The target was glycerophosphodiester phosphodiesterase from an Acidimicrobiia bacterium.

Target sequence: MTLVVAHRGASASARQNTVEAFRLARRVGADWVELDVRRTAEGVLVAHHDAHLPDGRLIAHTPRDELPDWVPSLAESLEACDGMGVLVVIRNDPDEADYDRENTVAVAVAGLTSAYRPYDEVMISSFNGATVERIRQVDERLATALLMFDPVRVLQGVDRAAAGGHAAIQPYHATVDAALLRRARRASVGVWAWTVNDAVAAEELVRLGVDAIITDDCPTVREVVTRLAAESPPPAGPPQPQRSQ

Starting minibinder sequence: MSLEEFIQYLKNFIESLHEQLKSLKKPNDKQEKLFKDVIESFKELEDYVKKKDDSNKDEEEFKKEFKEKFKKFEEKLEKFIKEFKKELKKNGLF

Co-folded model of the target and the binder:
Amino acid sequence: MTLVVAHRGASASARQNTVEAFRLARRVGADWVELDVRRTAEGVLVAHHDAHLPDGRLIAHTPRDELPDWVPSLAESLEACDGMGVLVVIRNDPDEADYDRENTVAVAVAGLTSAYRPYDEVMISSFNGATVERIRQVDERLATALLMFDPVRVLQGVDRAAAGGHAAIQPYHATVDAALLRRARRASVGVWAWTVNDAVAAEELVRLGVDAIITDDCPTVREVVTRLAAESPPPAGPPQPQRSQ
Amino acid sequence: MSLEEFIQYLKNFIESLHEQLKSLKKPNDKQEKLFKDVIESFKELEDYVKKKDDSNKDEEEFKKEFKEKFKKFEEKLEKFIKEFKKELKKNGLF
Repeated sequence: MTLVVAHRGASASARQNTVEAFRLARRVGADWVELDVRRTAEGVLVAHHDAHLPDGRLIAHTPRDELPDWVPSLAESLEACDGMGVLVVIRNDPDEADYDRENTVAVAVAGLTSAYRPYDEVMISSFNGATVERIRQVDERLATALLMFDPVRVLQGVDRAAAGGHAAIQPYHATVDAALLRRARRASVGVWAWTVNDAVAAEELVRLGVDAIITDDCPTVREVVTRLAAESPPPAGPPQPQRSQ
Repeated sequence: MSLEEFIQYLKNFIESLHEQLKSLKKPNDKQEKLFKDVIESFKELEDYVKKKDDSNKDEEEFKKEFKEKFKKFEEKLEKFIKEFKKELKKNGLF
């Protein structure tokens, strides 16, 4: 059954990347919470999508105690997601002011997530492949994924994920088709599509067999997943193939 | 995946991306220009692939010319995708 992943928590019901949004995610139909990680001036990990606060300050140059109260630490965020899976996204873009060339954030994320959550309840991903590889180097028990947008190289992304021991790719939903799913299935790589807020798009992706949908609208996607599961119950075990015995 | 299947996939993606951009907003002149550049370079690539039986060229020459046309298409696509990502960010989707 396709997982429903709450993009930045229950972000339609509460401010994104906050404890309130994380705690509400189950009530709105999520199986997993997705959150974004940045670091403060002294290296404290916090949940926030953009490198800058809404007031324009760069989080990486701001002490933790000067952040708005609604910006939680990663530790607080992991605890708020109790009873759900957590997808931790490390944003590490060479074009951003807080670019972490040495991947020190990845090392810290690996340590915190393994200390706070069971391994089967965590996945760590990034658009930066080197950042995700660093997670694997620190602790290969942590599930990882490659976030991607490139339609030309999405199939190569499956191959890179398989070669790197990553559990999944996380492509932009418009790049997902039957050929991608066939390649990913053959490589034992999951497919988690983002960001899907439309019931028609969600239905198409569930019918294709994606493993997860990352959404701002968990109730809509939950309804689609539940309805399609009822329409096409799993077969009662595979029929015996005709064997030449 | 065959080369023809890959070309069809790219065509479907390009068309889908343009429709998604239009659903977010009416494209501005910059976005329309970048999209037209993608379409023109893609059509050159698609036409070249369709003519392979007519070329009488050896396989190595075909691959070299394909790679050159594909690189030009990729450069145009990258520019359009960068602009499209900005639009996704404005709408909270990236």

All structures and binding effects described here came from computation, not measurement.

## Mutant 1

Phe6Val, in the binder's first helix, was a predicted gain for binding. The phenylalanine had made no persistent contact with the target, and the smaller valine only grazed the target's Leu155, too slight a change to explain the gain. This mutant became the working design, the best so far and the basis for the next mutation.

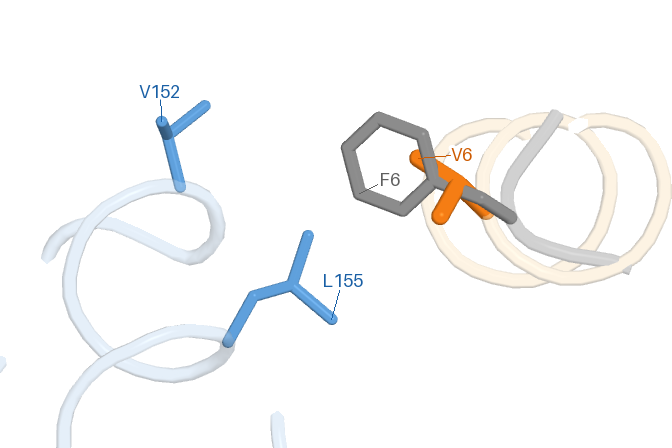
Phe6Val near target Val152 and Leu155, with the old side chain in gray, the new one in orange and target residues in blue. Throughout, dashed lines are the polar contacts of just the one model drawn; the text goes by what most predictions agree on, which may be fewer bonds.

## Mutant 2

Compared with the working design, the binder carrying Phe84Val and Leu88Val showed a large loss of predicted affinity. Both original residues, in the third helix, had rested against the target's Phe149 and Tyr172. The mutant could not be placed reliably on the target, perhaps because two short valines left these rings poorly covered. It was discarded.

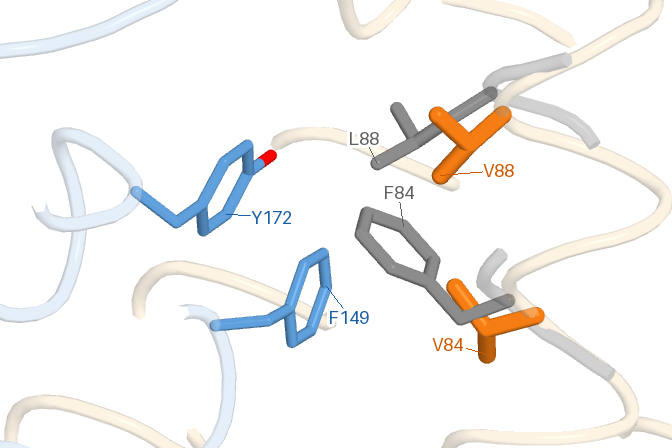
Phe84Val and Leu88Val, overlaid on the earlier design's pose, with target Phe149 and Tyr172.

## Mutant 3

With Lys85Glu and Phe94Met, computed affinity roughly matched that of the working design. Despite the reversed charge, binder residue 85 still lay against the target's Phe149. At the binder's C-terminus, methionine preserved the phenylalanine's contacts with target Phe127, Phe149 and Trp194, while a backbone hydrogen bond shifted from target Arg8 to Arg91. A flexible nonpolar chain apparently could stand in for the ring. Neither mutation was kept.

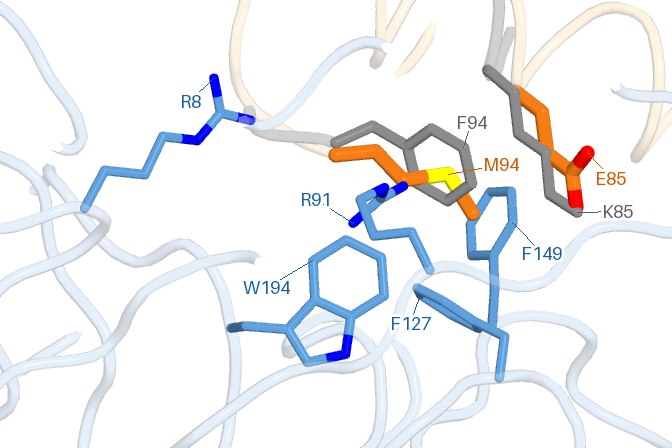
Lys85Glu and Phe94Met with target Arg8, Arg91, Phe127, Phe149 and Trp194.

## Mutant 4

According to the model, Ile81Leu greatly boosted affinity. In the third helix, isoleucine had touched the target's Phe149; leucine reached Asp150 as well, and the binder's Lys85 gained a salt bridge to target Asp93. Leucine branches farther from the backbone than its isomer, which probably suited both the helix and this surface. The mutation was carried forward.

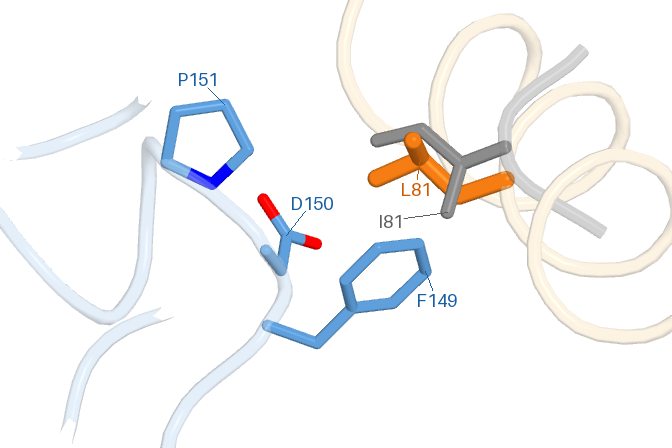
Ile81Leu with target Phe149, Asp150 and Pro151.

## Mutant 5

Leu93Asp, in the binder's C-terminal loop, sharply lowered predicted affinity. Leucine had nestled against the target's Thr195 and hydrogen-bonded to it through the backbone. Aspartate formed hydrogen bonds with target Thr195 and Arg8 but gave up the nonpolar contact, and the Lys85 salt bridge to the target disappeared. The new bonds probably could not repay the cost of shielding a charge from water. Leucine stayed.

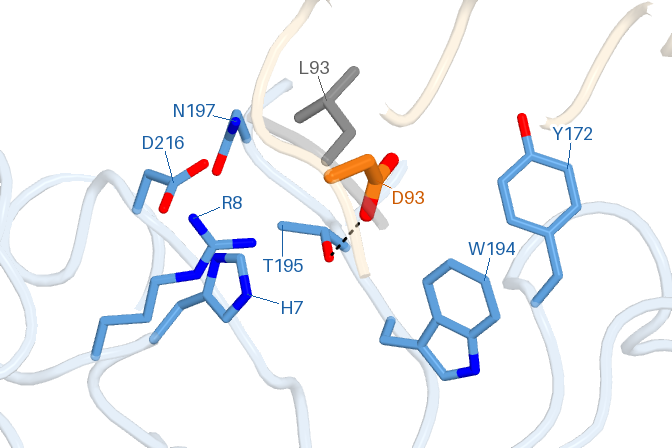
Leu93Asp with target Arg8, Thr195 and neighboring residues.

## Mutant 6

As modelled, Gly92Pro was a large loss for binding. This loop glycine had brushed the target's His7, Arg8 and Asp216; proline brushed only the first two. The binder's Phe84 and Leu88 also lost contact with target Tyr172. Proline restricts the backbone, so it may have forced the loop into a less suitable shape. Glycine was retained.

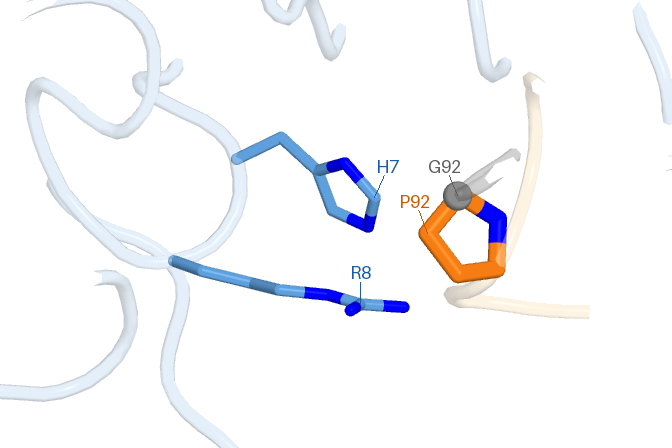
Gly92Pro with target His7 and Arg8.

## Mutant 7

Relative to the working design, the binder with Lys52Phe and Phe94Trp gained predicted affinity. Residue 52, in the second helix, had no lasting target contact in either form. Tryptophan kept the contacts with target Phe127, Phe149 and Trp194 and the backbone hydrogen bond to His49, but lost the one to Arg8. Its broader ring may have filled this aromatic site better, although neither mutation was tested alone. Both entered the working design.

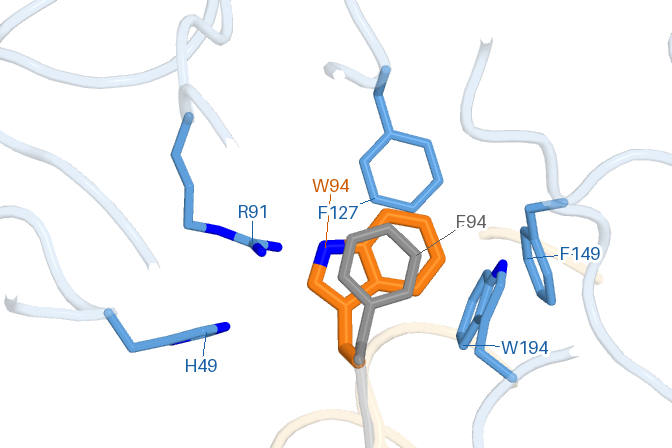
Phe94Trp with target His49, Arg91, Phe127, Phe149 and Trp194.

## Mutant 8

With Gln20Phe and Leu88Ile, computed affinity fell steeply. Gln20, in the binder's first helix, had hydrogen-bonded to the target's Tyr172 and touched Ala174; phenylalanine did neither. Isoleucine at 88 still met target Phe149 and Tyr172. The missing polar contact was a plausible cause, though the isoleucine's shape could also have mattered. Both mutations were dropped.

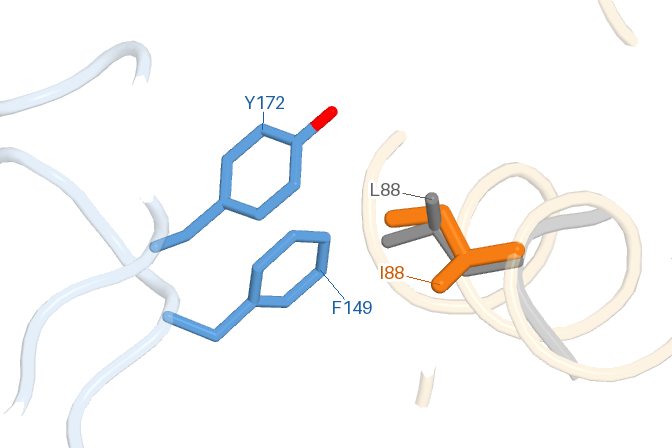
Leu88Ile with target Phe149 and Tyr172.

## Mutant 9

The model indicated that Gln20Phe paired with Leu88Tyr greatly lowered affinity. Binder Phe20 again made no lasting contact. Tyr88 touched and hydrogen-bonded to the target's Tyr172 but left Phe149, and binder Phe84 lost its hold on that same target tyrosine. Two poor results sharing Gln20Phe cast suspicion on it without isolating its effect. The working design was unchanged.

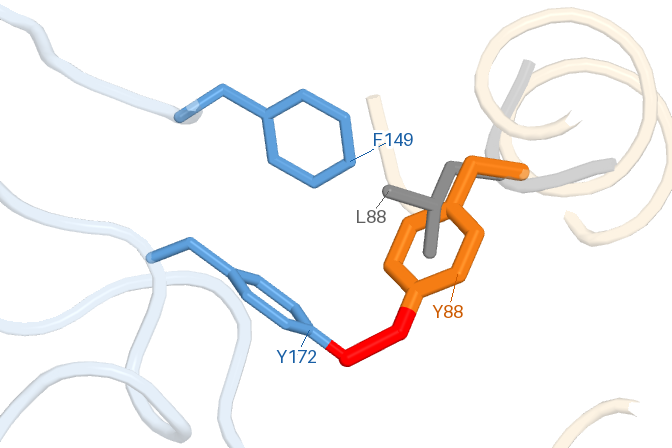
Leu88Tyr with target Phe149 and Tyr172.

## Mutant 10

Phe73Tyr and Leu81Tyr together cut predicted affinity severely. In the third helix, Phe73 had only skimmed the target's Val152, whereas Leu81 had sat against Phe149 and Asp150. No dependable binding arrangement emerged for the mutant. A bulky, polar ring may have fitted poorly at 81, or the added hydroxyl at 73 may have disturbed the binder's own packing. The pair was discarded.

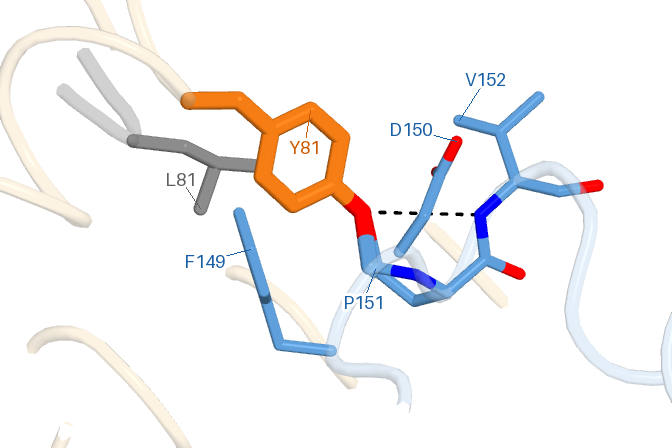
Leu81Tyr with target Phe149, Asp150, Pro151 and Val152.

## Mutant 11

In the calculation, Phe73Met with Phe84Leu made little difference to binding. Binder residue 73 remained at the fringe of the target's Val152, while Leu84 kept target Phe149 but lost Tyr172. The first helix exchanged contacts, with Tyr9 leaving target Pro151 and hydrogen-bonding to Asp177. A ring at 84 thus seemed dispensable, at least in this pairing. Neither mutation was adopted.

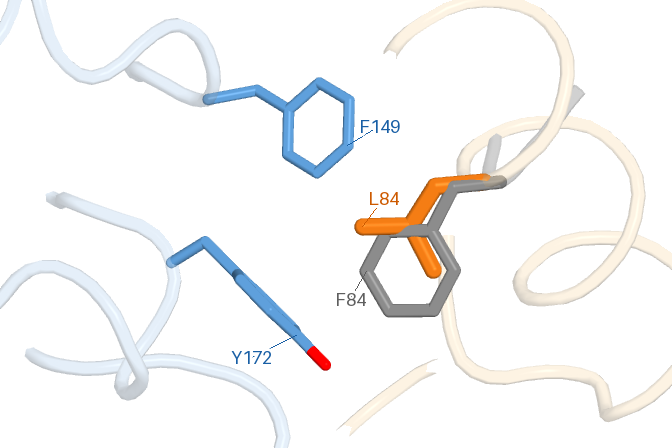
Phe84Leu with target Phe149 and Tyr172.

## Mutant 12

Compared with the working design, the Gly92Lys binder showed a large drop in predicted affinity. Lysine retained glycine's glancing contacts and added one with the target's Gln16, while binder Glu74 lost target Val152. These small changes hardly explained the drop. Taken with the proline result, it suggested that the loop needed glycine's small size or backbone freedom, and glycine stayed.

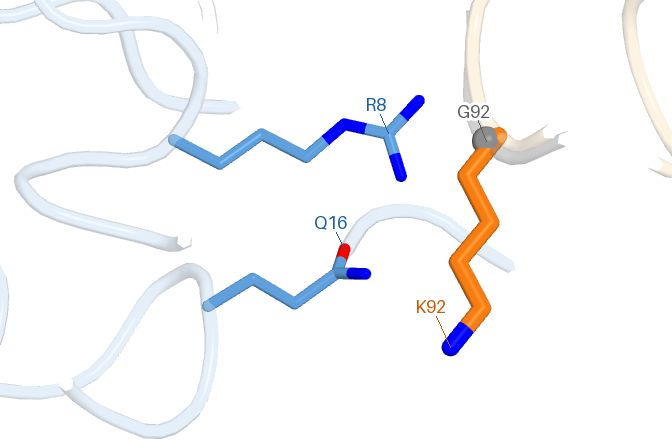
Gly92Lys with target Arg8 and Gln16.

## Mutant 13

With Phe73Asn and Leu81His, computed affinity decreased greatly. The model found no trustworthy placement for this binder, so its contacts could not be assessed. Polar groups had replaced hydrophobic side chains near the target's Val152 and Phe149, which may have weakened the interface, the binder's fold or both. This pair was also set aside.

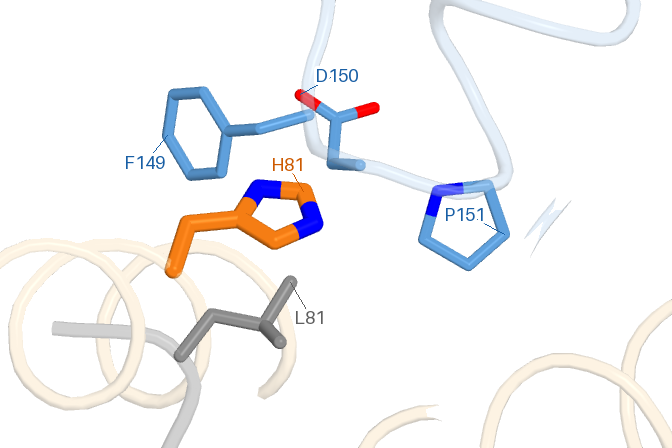
Leu81His with target Phe149, Asp150 and Pro151.

## Mutant 14

By the model's estimate, Phe84Ile lowered affinity. Isoleucine kept the target's Phe149 and lost Tyr172, just as leucine had in the roughly neutral mutant 11, so that loss alone seemed an insufficient explanation. Isoleucine, like the valine tried earlier, branches next to the backbone and may have sat less comfortably in this helix. Phe84 remained.

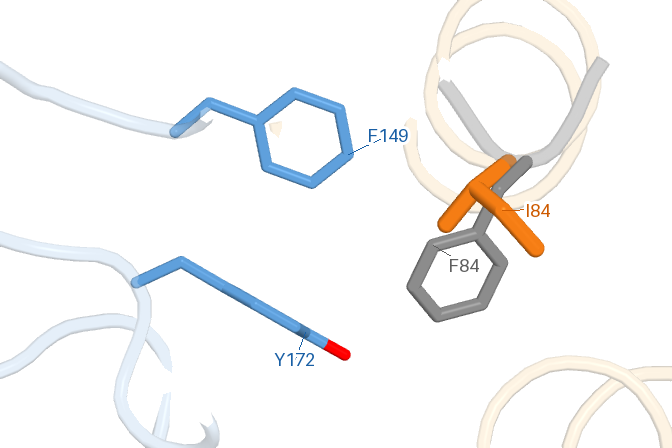
Phe84Ile with target Phe149 and Tyr172.

## Mutant 15

Phe70Met and Lys89Phe, both in the third helix, reduced predicted affinity substantially. Methionine gave up Phe70's contact with the target's Val152. Lys89 had grazed target Glu96, whereas Phe89 reached Phe127 and Trp194, beside the binder's Trp94. That tryptophan gained contacts with target His7 and Glu34, but binder Phe84 lost target Tyr172. The extra ring may have crowded an occupied site, though either mutation could have been responsible. Neither was kept.

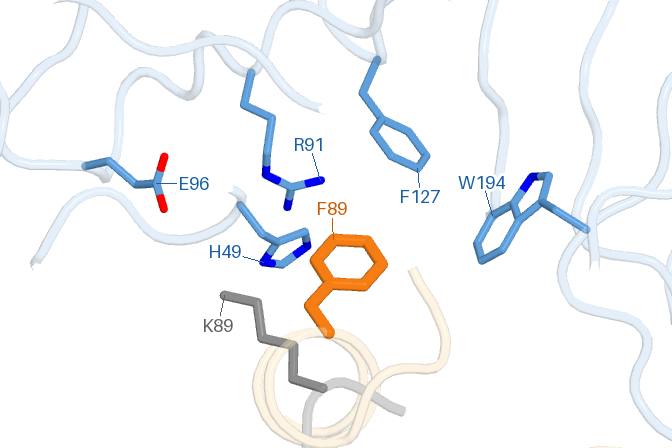
Lys89Phe with target His49, Arg91, Glu96, Phe127 and Trp194.

## Mutant 16

As computed, Leu81Phe was a loss for binding. Phenylalanine preserved leucine's contacts with the target's Phe149 and Asp150 and extended to Pro151, so no missing contact accounted for the result. Since leucine had also outperformed isoleucine, this position appeared to depend on shape more than on bulk. Leucine was retained.

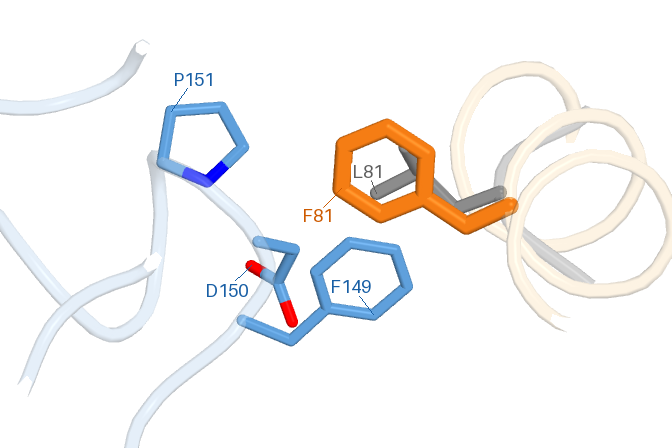
Leu81Phe with target Phe149, Asp150 and Pro151.

## Mutant 17

Against the working design, the binder carrying Leu93Lys lost predicted affinity. Lysine maintained both the backbone hydrogen bond and the packing with the target's Thr195. Its hydrocarbon stem could partly imitate leucine, which might explain why the penalty was milder than with aspartate. Neither charge was favored here, and leucine stayed.

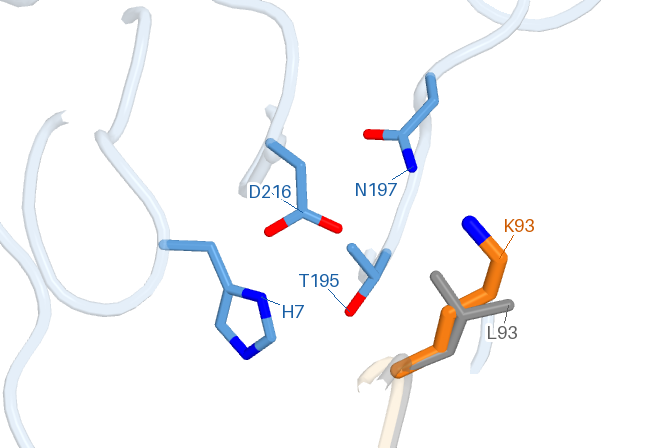
Leu93Lys with target His7, Thr195, Asn197 and Asp216.

## Mutant 18

With Tyr9Ser and Phe84Leu, computed affinity increased. In the first helix, Tyr9 had spread across the target's Pro151, Leu155, Thr175 and Asp177 and hydrogen-bonded to the Thr175 backbone. Serine kept Leu155 and hydrogen-bonded to Asp177. Meanwhile, binder Leu10 gained target Val152, and binder Phe13 gained Leu155 and Val176 while leaving Ala174. Leu84 again touched only target Phe149.

The smaller serine may have let its neighbors settle closer to the target. Phe84Leu had been roughly neutral with a different partner, but neither mutation was isolated. Both were carried forward.

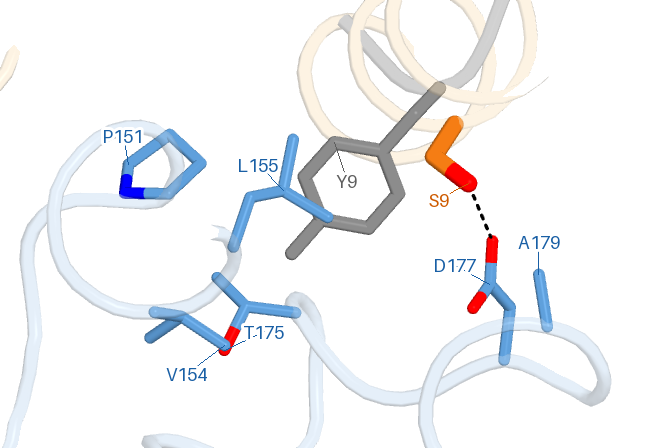
Tyr9Ser with target Pro151, Val154, Leu155, Thr175, Asp177 and Ala179.

## What the target favored

The best design overall was mutant 18, which combined Phe6Val, Tyr9Ser, Lys52Phe, Ile81Leu, Phe84Leu and Phe94Trp and was predicted to bind far better than the starting design.

Final sequence: MSLEEVIQSLKNFIESLHEQLKSLKKPNDKQEKLFKDVIESFKELEDYVKKFDDSNKDEEEFKKEFKEKFKKFEEKLEKFLKELKKELKKNGLW

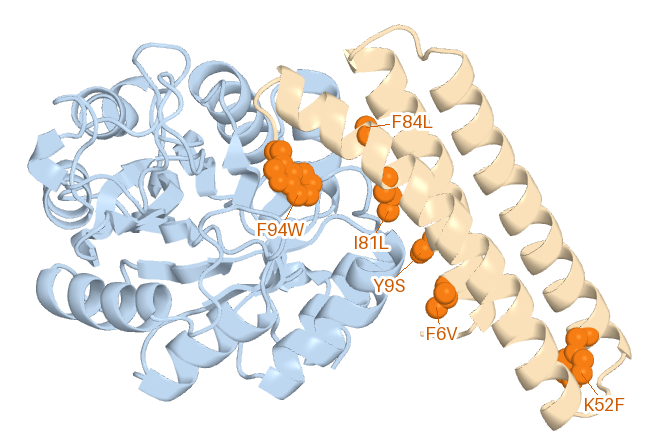
The final complex, with the target in pale blue, the binder in pale orange and side chains that differ from the start as orange spheres.

The predictions favored a largely hydrophobic interface with polar contacts alongside it. In the binder's first helix, Leu10, Phe13 and Leu17 covered the surface around target Pro151. Beside them, a small Ser9 hydrogen-bonded to target Asp177, Gln20 hydrogen-bonded to Tyr172 and His173, and Glu5 formed a salt bridge with Arg182. Valine was preferred to phenylalanine at binder position 6.

In the third helix, Phe70 met target Val152, and leucines at 81, 84 and 88 gathered around target Phe149. Leucine was the best residue tried at 81, while 84 accommodated leucine or phenylalanine. In the terminal loop, the predictions favored glycine at 92, an uncharged leucine against target Thr195 at 93, and a large nonpolar residue at 94, where tryptophan met target Phe127, Phe149 and Trp194.

The predictions argued against isoleucine or phenylalanine at binder position 81, isoleucine at 84, proline or lysine at 92, and either charge at 93. On the weaker evidence of paired mutations, they also disfavored replacing Gln20 or Phe70, placing valines at 84 and 88, putting polar residues at 73 and 81, and adding a ring at 89.